Scientist: The target is a peptidylprolyl isomerase: MRESKRSNQSEEKNQERVELRNPRKSSSNQGQRGRTFPKKGQTCVVHYTGMLQNGKKFDSSRDRNKPFKFRIGKQEVIKGFEEGAAQMSLGQRAKLTCTPDVAYGATGHPGVIPPNATLIFDVELLNLE

The starting binder is an antibody Fv: VH: QVQLQESGPGLVKPSETLSLTCTVSGFPLSQYPGHWVRQAPGKGLEWLGVILFPNFTFYNTPFTSRLTISVDTSKNQFSLKLSSVTAADTAVYYCARLSGSYLDHWGQGTLVTVSS VL: EIVLTQSPDFQSVTPKEKVTITCRASQSVSNKLHWYQQKPDQSPKLLIKHASTLESGIPSRFSGSGSGTDFTLTINSLEAEDAATYYCQQGYSKYLTFGQGTKLEIK

Co-folded model of the target and the binder:
């Protein structure tokens, strides 16, 4: 999978804590009217892979072969994942870089997520319901 | 005000599934992992497992084949299912919140008795 | 897999005395060792975090020390209300473990 730079309008003031990068870009669709973005309360259906900054995987819906669903805007996921997903269009695949303040902060999780860890999620927005 | 409260049936028959819910308030479950701990009568504390967002779970080794922990953050709830229970599973069950590496808030606990 | 062994299992103590409870870990847990108090029919209550940091609202007669594998909980000038079971817990591993507990009774 090859990415090209996606220029989703970065109008959110909170984006300094979440950096969105597209591993894959739909070039013809990105400039077209009618791209669909999540709205508060909608169910996002995604595949994701969560990694530490060194690339070590700690979780993946793809390993379970089952998409993950969550309602956007309802605090059902860590803040960085939600903020990043809200900037994705339907069908997009992107990497979300979440700084500690929008992930697990100074707490982390023993033996898995270090304190003050930046997390990387490879997320594909499969559907909005 | 951080609170956790266990709920569920207090009596479960052998070979059936023990099912409990922890309802939380005062913090988002998406940012504080939920843990289950149990205590058999007259015995010590036994950690059962944890759930992190979105379905990242770690279970204590003896329970890996029988234990399921799940979360519904829209209801501020996480749950425990323990299948194929025996009398050895009779215990007070606690839910608790991890902060860093320690459990800073605990539910009041609920006794589950496994008996025919 | 990190085993925590407390000593003693049980101690009958006189009010105003100094009480020492130990916790030994089967491998280093750095300072990720925490202490809880559990009174009869109550939930455990956090006393000390990171080996030596007193939790807010806990009386200053409680203190903790140690690092690595050897840890100590000290109650200076025991009060009758301190009759309880005490547990150490490590949070170094993704699998949390507790010591077997130390029951204190007041003479």
């Amino acid at each position: 999978m090859r990415e090209s730079k996606r220029s989703n309008q970065s109008e959110e003031k909170n984006q300094e804590r979440v950096e969105l990068r597209n591993p894959r870009k739909s070039s013809s669709n990105q400039g077209q009217r009618g791209r669909t973005f999540p709205k508060k309360g909608q169910t996002c259906v995604v595949h994701y892979t969560g990694m530490l900054q060194n690339g070590k995987k700690f979780d993946s819906s793809r390993d379970r072969n089952k998409p993950f669903k969550f309602r956007i805007g309802k605090q059902e996921v860590i803040k960085g994942f939600e903020e990043g997903a809200a900037q994705m269009s339907l069908g997009q695949r992107a990497k979300l870089t979440c700084t500690p303040d929008v992930a697990y902060g100074a707490t982390g999780h023993p033996g898995v997520i270090p304190p003050n860890a930046t997390l990387i999620f490879d997320v594909e927005l499969l559907n909005l319901e | 005000q951080v609170q956790l409260q266990e709920s569920g049936p207090g009596l479960v028959k052998p070979s059936e599934t023990l099912s409990l819910t922890c309802t939380v308030s005062g913090f988002p479950l998406s940012q504080y992992p939920g843990h289950w701990v149990r205590q058999a009568p007259g015995k010590g504390l036994e950690w059962l497992g944890v759930i992190l967002f979105p379905n990242f779970t770690f279970y204590n080794t003896p329970f890996t084949s029988r234990l399921t922990i799940s979360v519904d953050t829209s209801k501020n709830q996480f749950s425990l299912k323990l299948s194929s229970v025996t009398a050895a599973d009779t215990a007070v069950y606690y839910c608790a919140r991890l902060s860093g590496s320690y459990l800073d808030h605990w539910g009041q606990g609920t006794l589950v008795t496994v008996s025919s | 897999e990190i085993v925590l062994t407390q000593s003693p299992d049980f101690q009958s103590v006189t009010p105003k005395e100094k009480v020492t409870i130990t916790c030994r870990a089967s491998q280093s847990v750095s300072n990720k060792l925490h202490w809880y108090q559990q009174k009869p029919d109550q939930s455990p209550k956090l006393l000390i975090k990171h080996a030596s940091t007193l939790e807010s609202g806990i009386p200053s007669r409680f203190s903790g020390s140690g690092s690595g594998t050897d840890f100590t909980l000290t109650i200076n000038s025991l009060e009758a209300e301190d009759a309880a079971t005490y547990y150490c817990q490590q949070g170094y591993s993704k699998y949390l473990t507790f010591g077997q507990g130390t029951k204190l009774e007041i003479k």

Where do they meet?

Colleague: Numbering runs sequentially along each chain, not by an antibody scheme. CDR-H2 sits in a hydrophobic pocket lined by target Y48, F68, V77, I78 and F81. Beside it, a target loop carrying Y104, H109, P110 and V112 meets CDR-H2, CDR-H3 and CDR-L3. These structures and all binding outcomes, however plausible, are computed rather than measured.

Scientist: In the first round, does heavy-chain F53I loosen the binder's hold?

Colleague: No, the predicted hold is about the same. Phenylalanine contacts target F68, V77, I78 and F81. Isoleucine retains only V77 of these, plus the backbone hydrogen bond to target Y104, so the ring seems dispensable. The starting design remains the template, our best so far.

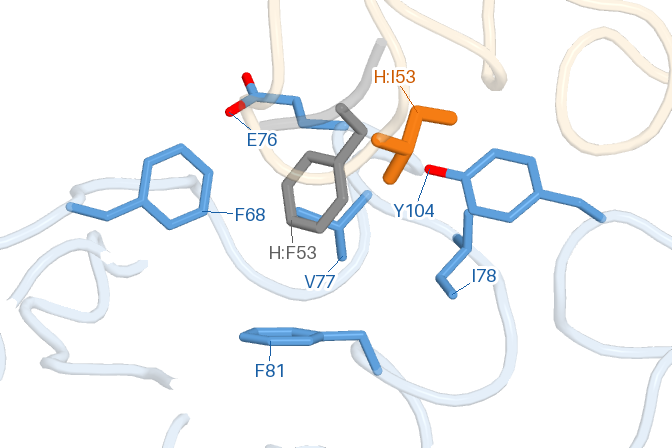
Heavy-chain F53I near target F68, V77, I78 and F81, with the old side chain gray, the new one orange and target residues blue. Dashes in these pictures mark polar contacts in a single prediction; the text goes by what most predictions agree on, which may be fewer bonds.

Scientist: Does heavy-chain V50E with F53H gain or lose affinity?

Colleague: It loses a great deal of predicted affinity. In the template, heavy-chain V50 rests on target H109 and heavy-chain F53 occupies the pocket. The variant has no reliable pose. Burying polar groups may be costly, but neither edit can be blamed alone.

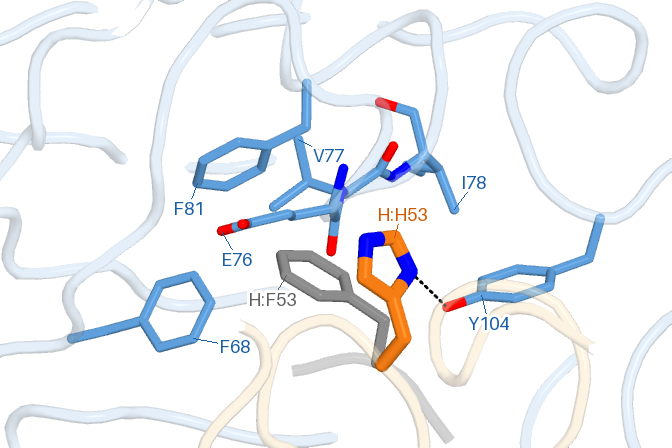
Heavy-chain F53H with target F68, V77, I78 and F81.

Scientist: Is heavy-chain V50A worse at binding than the template?

Colleague: No, they're predicted to be comparable. Alanine gives up target H109, while heavy-chain Q31 gains a hydrogen bond to the backbone of target A103. Valine's contact looks inessential, but the template keeps it.

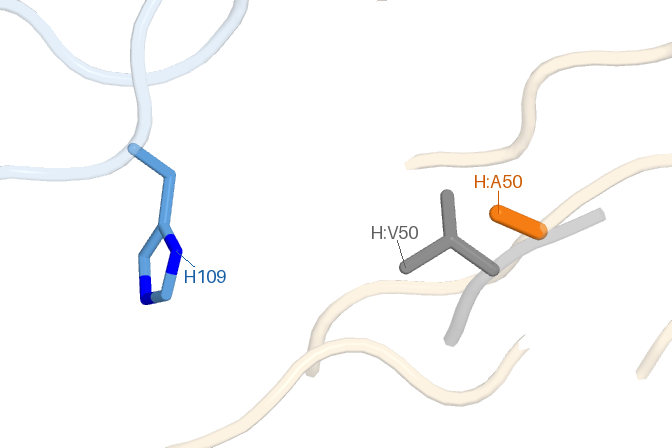
Heavy-chain V50A beside target H109.

Scientist: Does heavy-chain N55L undermine what the template does well?

Colleague: No, it keeps pace in the prediction and isn't adopted. This CDR-H2 asparagine grazes target F68, and leucine only skims target R64 and F68, probably burying too little to benefit from being hydrophobic.

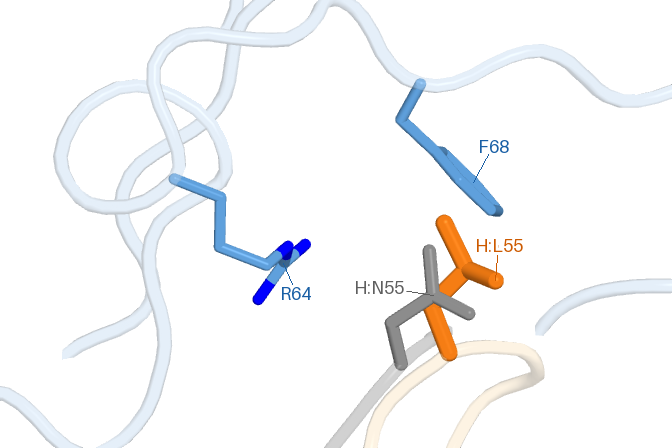
Heavy-chain N55L near target R64 and F68.

Scientist: Would heavy-chain F58W with S99D bind more weakly or more strongly?

Colleague: More weakly, the prediction says. Heavy-chain F58 lies against target H109 and V112, while heavy-chain S99 brushes target T107. The variant can't be placed confidently, so contacts don't reveal whether bulk or charge is responsible.

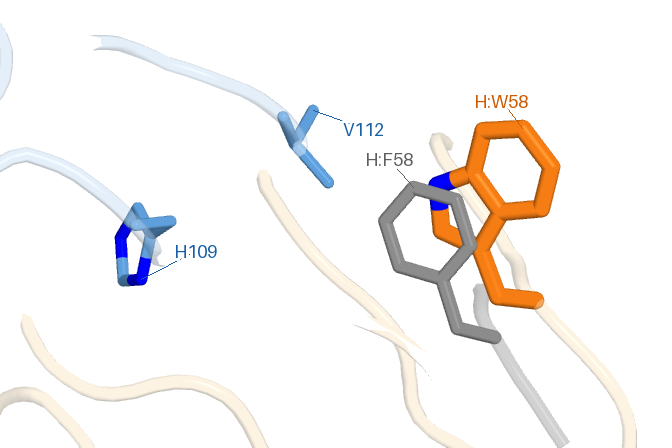
Heavy-chain F58W with target H109 and V112.

Scientist: Does heavy-chain F53M with G100D reduce the hold?

Colleague: No, the predicted hold becomes far firmer, and both edits enter the template. Flexible, nonpolar methionine keeps target F68, V77 and I78 but loses F81. In CDR-H3, glycine's light contacts with target T107 and P110 become aspartate's with T107 and P115. The backbone hydrogen bond to target Y104 shifts to heavy-chain L52, heavy-chain T73 gains one to the backbone of target Q75, and heavy-chain P54 leaves target Y48. The loops may settle better, but this round doesn't separate the edits.

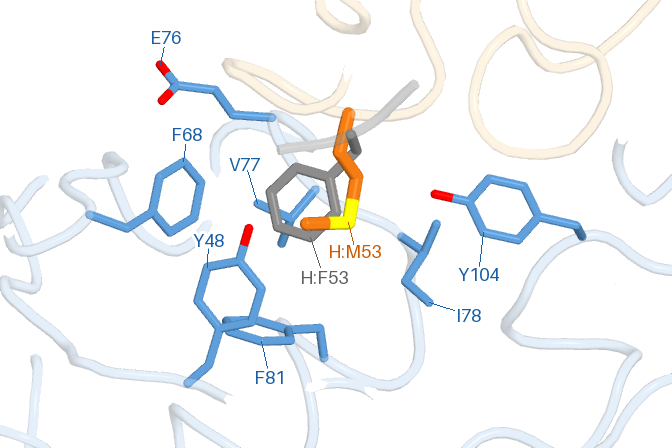
Heavy-chain F53M among target F68, V77, I78 and Y104.

Scientist: Does light-chain G91A gain or lose affinity against that template?

Colleague: It loses predicted affinity, although a glancing contact with target P110 becomes real packing. The contacts don't explain that; perhaps CDR-L3 needs glycine's small size or backbone freedom.

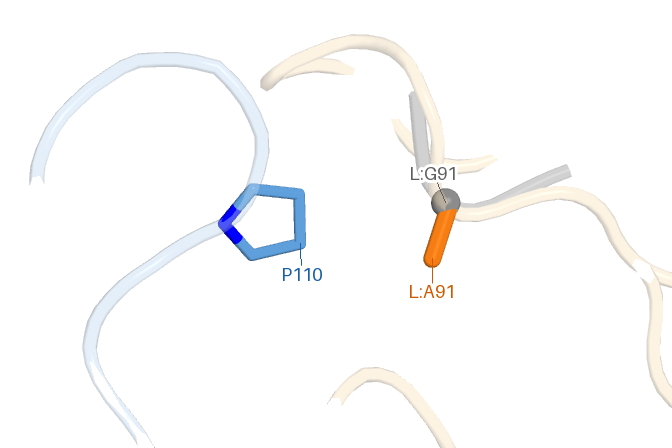
Light-chain G91A beside target P110.

Scientist: Is the variant with heavy-chain Y32F, P54M, F56L and S99T worse at binding?

Colleague: No, it's predicted to be better, and all four edits carry forward. Where proline meets just target F68, methionine also reaches Y48, V77, F81 and F121. Heavy-chain F32 keeps target T107, heavy-chain L56 keeps target D59 but loses target F58, and heavy-chain T99 has no steady contact. The hydrogen bond to target Y104 returns to heavy-chain M53. Filling the aromatic pocket is a plausible cause, though not isolated here.

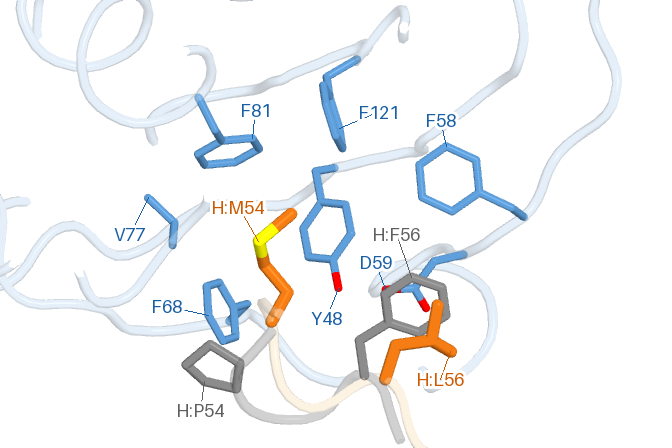
Heavy-chain P54M and F56L with target Y48, F58, D59, F68, F81 and F121.

Scientist: Does heavy-chain D100L with S101F undermine the template?

Colleague: Yes, predicted binding falls. The old residues only skim the target loop, whereas leucine presses on target P115 and phenylalanine on target H109, P110 and P115. Heavy-chain Q31 gains a hydrogen bond to target T107, but heavy-chain M54 loses target F121. Extra packing on the loop may compromise the fit in the pocket.

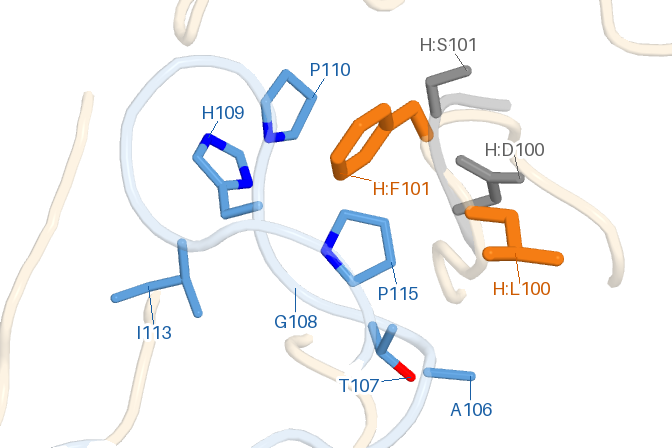
Heavy-chain D100L and S101F near target H109, P110 and P115.

Scientist: Would heavy-chain S30T make binding weaker or stronger?

Colleague: Stronger, by prediction, so it joins the template. This CDR-H1 serine lightly touches target Q75, V77, I78, A103 and Y104. Threonine settles against target Q75, probably helped by its extra methyl group.

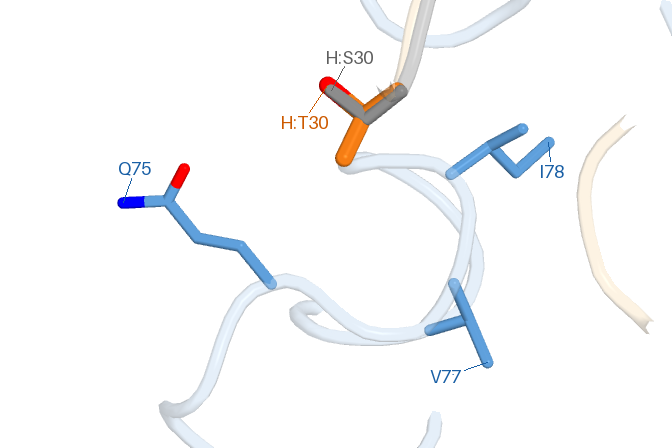
Heavy-chain S30T with target Q75, V77 and I78.

Scientist: Does heavy-chain D100N weaken the hold?

Colleague: No, the computed hold is much the same, and aspartate stays. It packs against target P115 and shares a backbone-to-backbone hydrogen bond with target A106. Asparagine merely grazes both, and heavy-chain Q31 and L98 each lose a contact. Neither those interactions nor the negative charge seems essential.

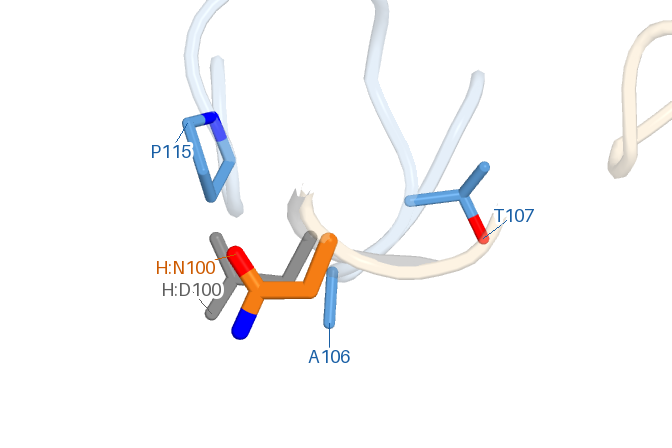
Heavy-chain D100N near target A106, T107 and P115.

Scientist: Is affinity gained or lost with heavy-chain P33M?

Colleague: Lost, in the prediction. Methionine keeps proline's contact with target Y104 and adds T107 and G108. However, heavy-chain F32 and L98 come off target T107, and heavy-chain Q31 loses its bond to target P100. The longer side chain may displace its neighbours, or CDR-H1 may need proline's rigidity.

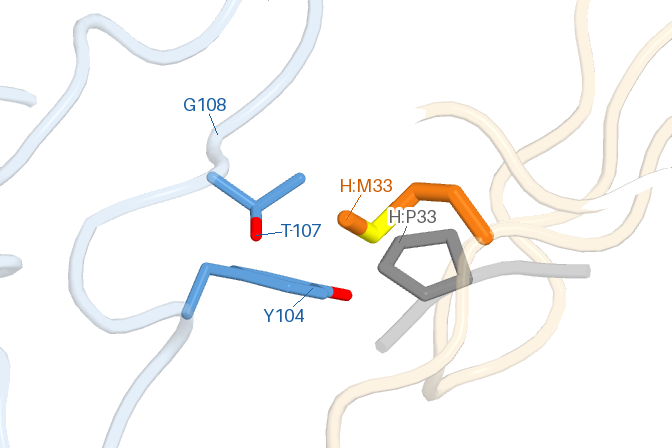
Heavy-chain P33M with target Y104, T107 and G108.

Scientist: Is heavy-chain M53E with D100K worse than the template?

Colleague: Yes, predicted binding is far worse. Glutamate still meets target V77 and I78, bonding to the latter's backbone, but loses target Y104. Lysine forfeits aspartate's hold on target A106 and P115, and heavy-chain T30 and Q31 lose contacts too. Charge in a hydrophobic pocket is a likely cost, though the charge reversal in CDR-H3 may contribute.

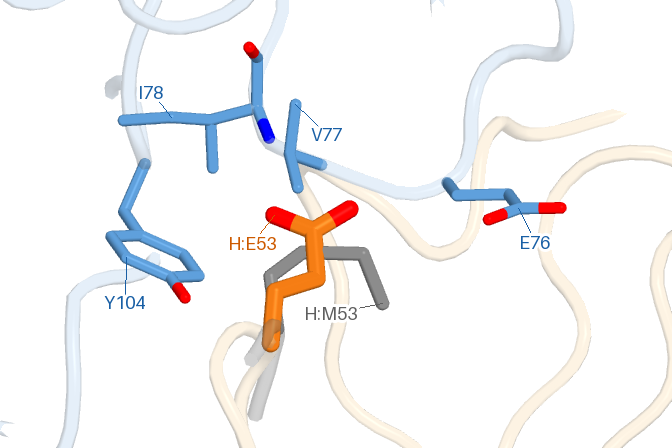
Heavy-chain M53E among target E76, V77, I78 and Y104.

Scientist: Does heavy-chain Q31I with light-chain K94Y undermine the template's binding?

Colleague: Yes, severely, according to the prediction. Glutamine bonds to the backbone of target P100, D101 and A103, which an isoleucine side chain cannot do. Lysine lies against target V112, while its backbone bonds to target H109 and P110. With no dependable pose for the variant, each edit's share is unknown.

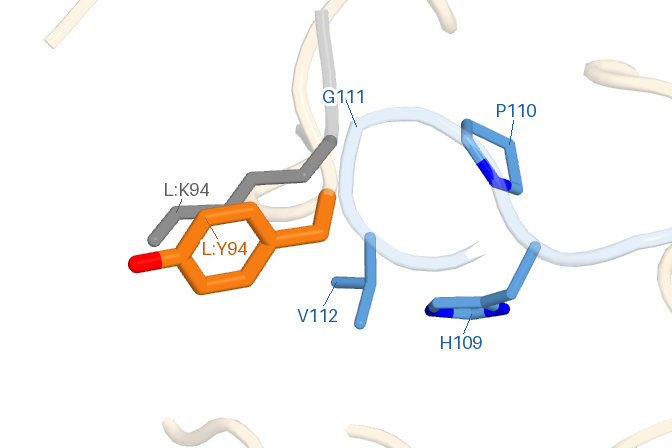
Light-chain K94Y near target H109, P110, G111 and V112.

Scientist: Would heavy-chain Q31R, F32Y, M54P and D100S together bind more weakly or more strongly?

Colleague: Far more weakly, as modelled. Of glutamine's hydrogen bonds, arginine retains only that to target D101. Proline loses target F81 and F121, serine loses target A106 and P115, and tyrosine keeps target T107. An emptier pocket and fewer hydrogen bonds could both matter.

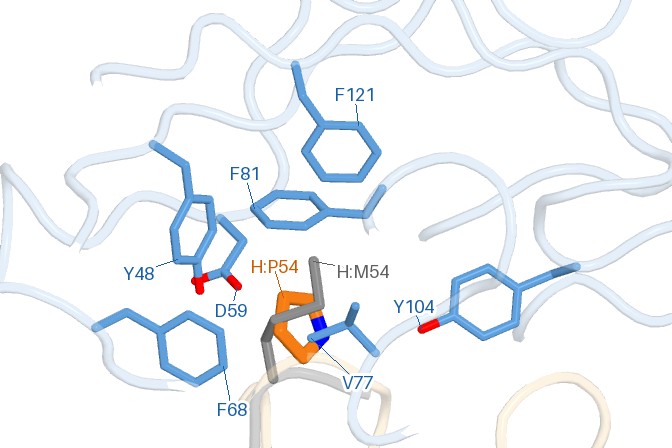
Heavy-chain M54P with target Y48, F68, V77, F81 and F121.

Scientist: Which design is best overall?

Colleague: The one carrying heavy-chain S30T, Y32F, F53M, P54M, F56L, S99T and G100D. It has a confidently modelled interface and is predicted to bind far better than the start: VH: QVQLQESGPGLVKPSETLSLTCTVSGFPLTQFPGHWVRQAPGKGLEWLGVILMMNLTFYNTPFTSRLTISVDTSKNQFSLKLSSVTAADTAVYYCARLTDSYLDHWGQGTLVTVSS VL: EIVLTQSPDFQSVTPKEKVTITCRASQSVSNKLHWYQQKPDQSPKLLIKHASTLESGIPSRFSGSGSGTDFTLTINSLEAEDAATYYCQQGYSKYLTFGQGTKLEIK

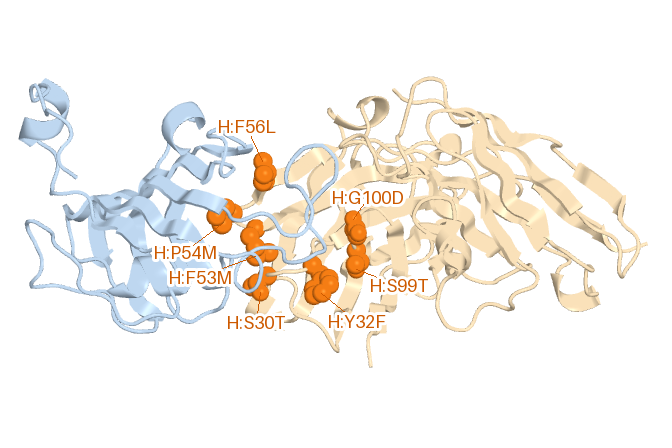
The final complex, with the target pale blue, the binder pale orange and side chains that differ from the start as orange spheres.

Scientist: What does this target want from a binder?

Colleague: The predictions favor nonpolar side chains at heavy-chain 53 and 54 for the pocket, with methionine at both in the best design. They favor heavy-chain T30 against target Q75, a hydrogen-bonding heavy-chain Q31 and a compact heavy-chain P33 at target Y104. Heavy-chain L52, F58 and L98 and light-chain K94 supply packing along the target loop, while heavy-chain 100 accepts aspartate or asparagine.

They argue against enlarging light-chain G91 or heavy-chain P33. Less certainly, since those edits come in combinations, they disfavor polar residues at heavy-chain 53, replacing heavy-chain Q31, and bulky hydrophobic residues at heavy-chain 100 and 101. More contact with the target loop does not by itself improve predicted binding.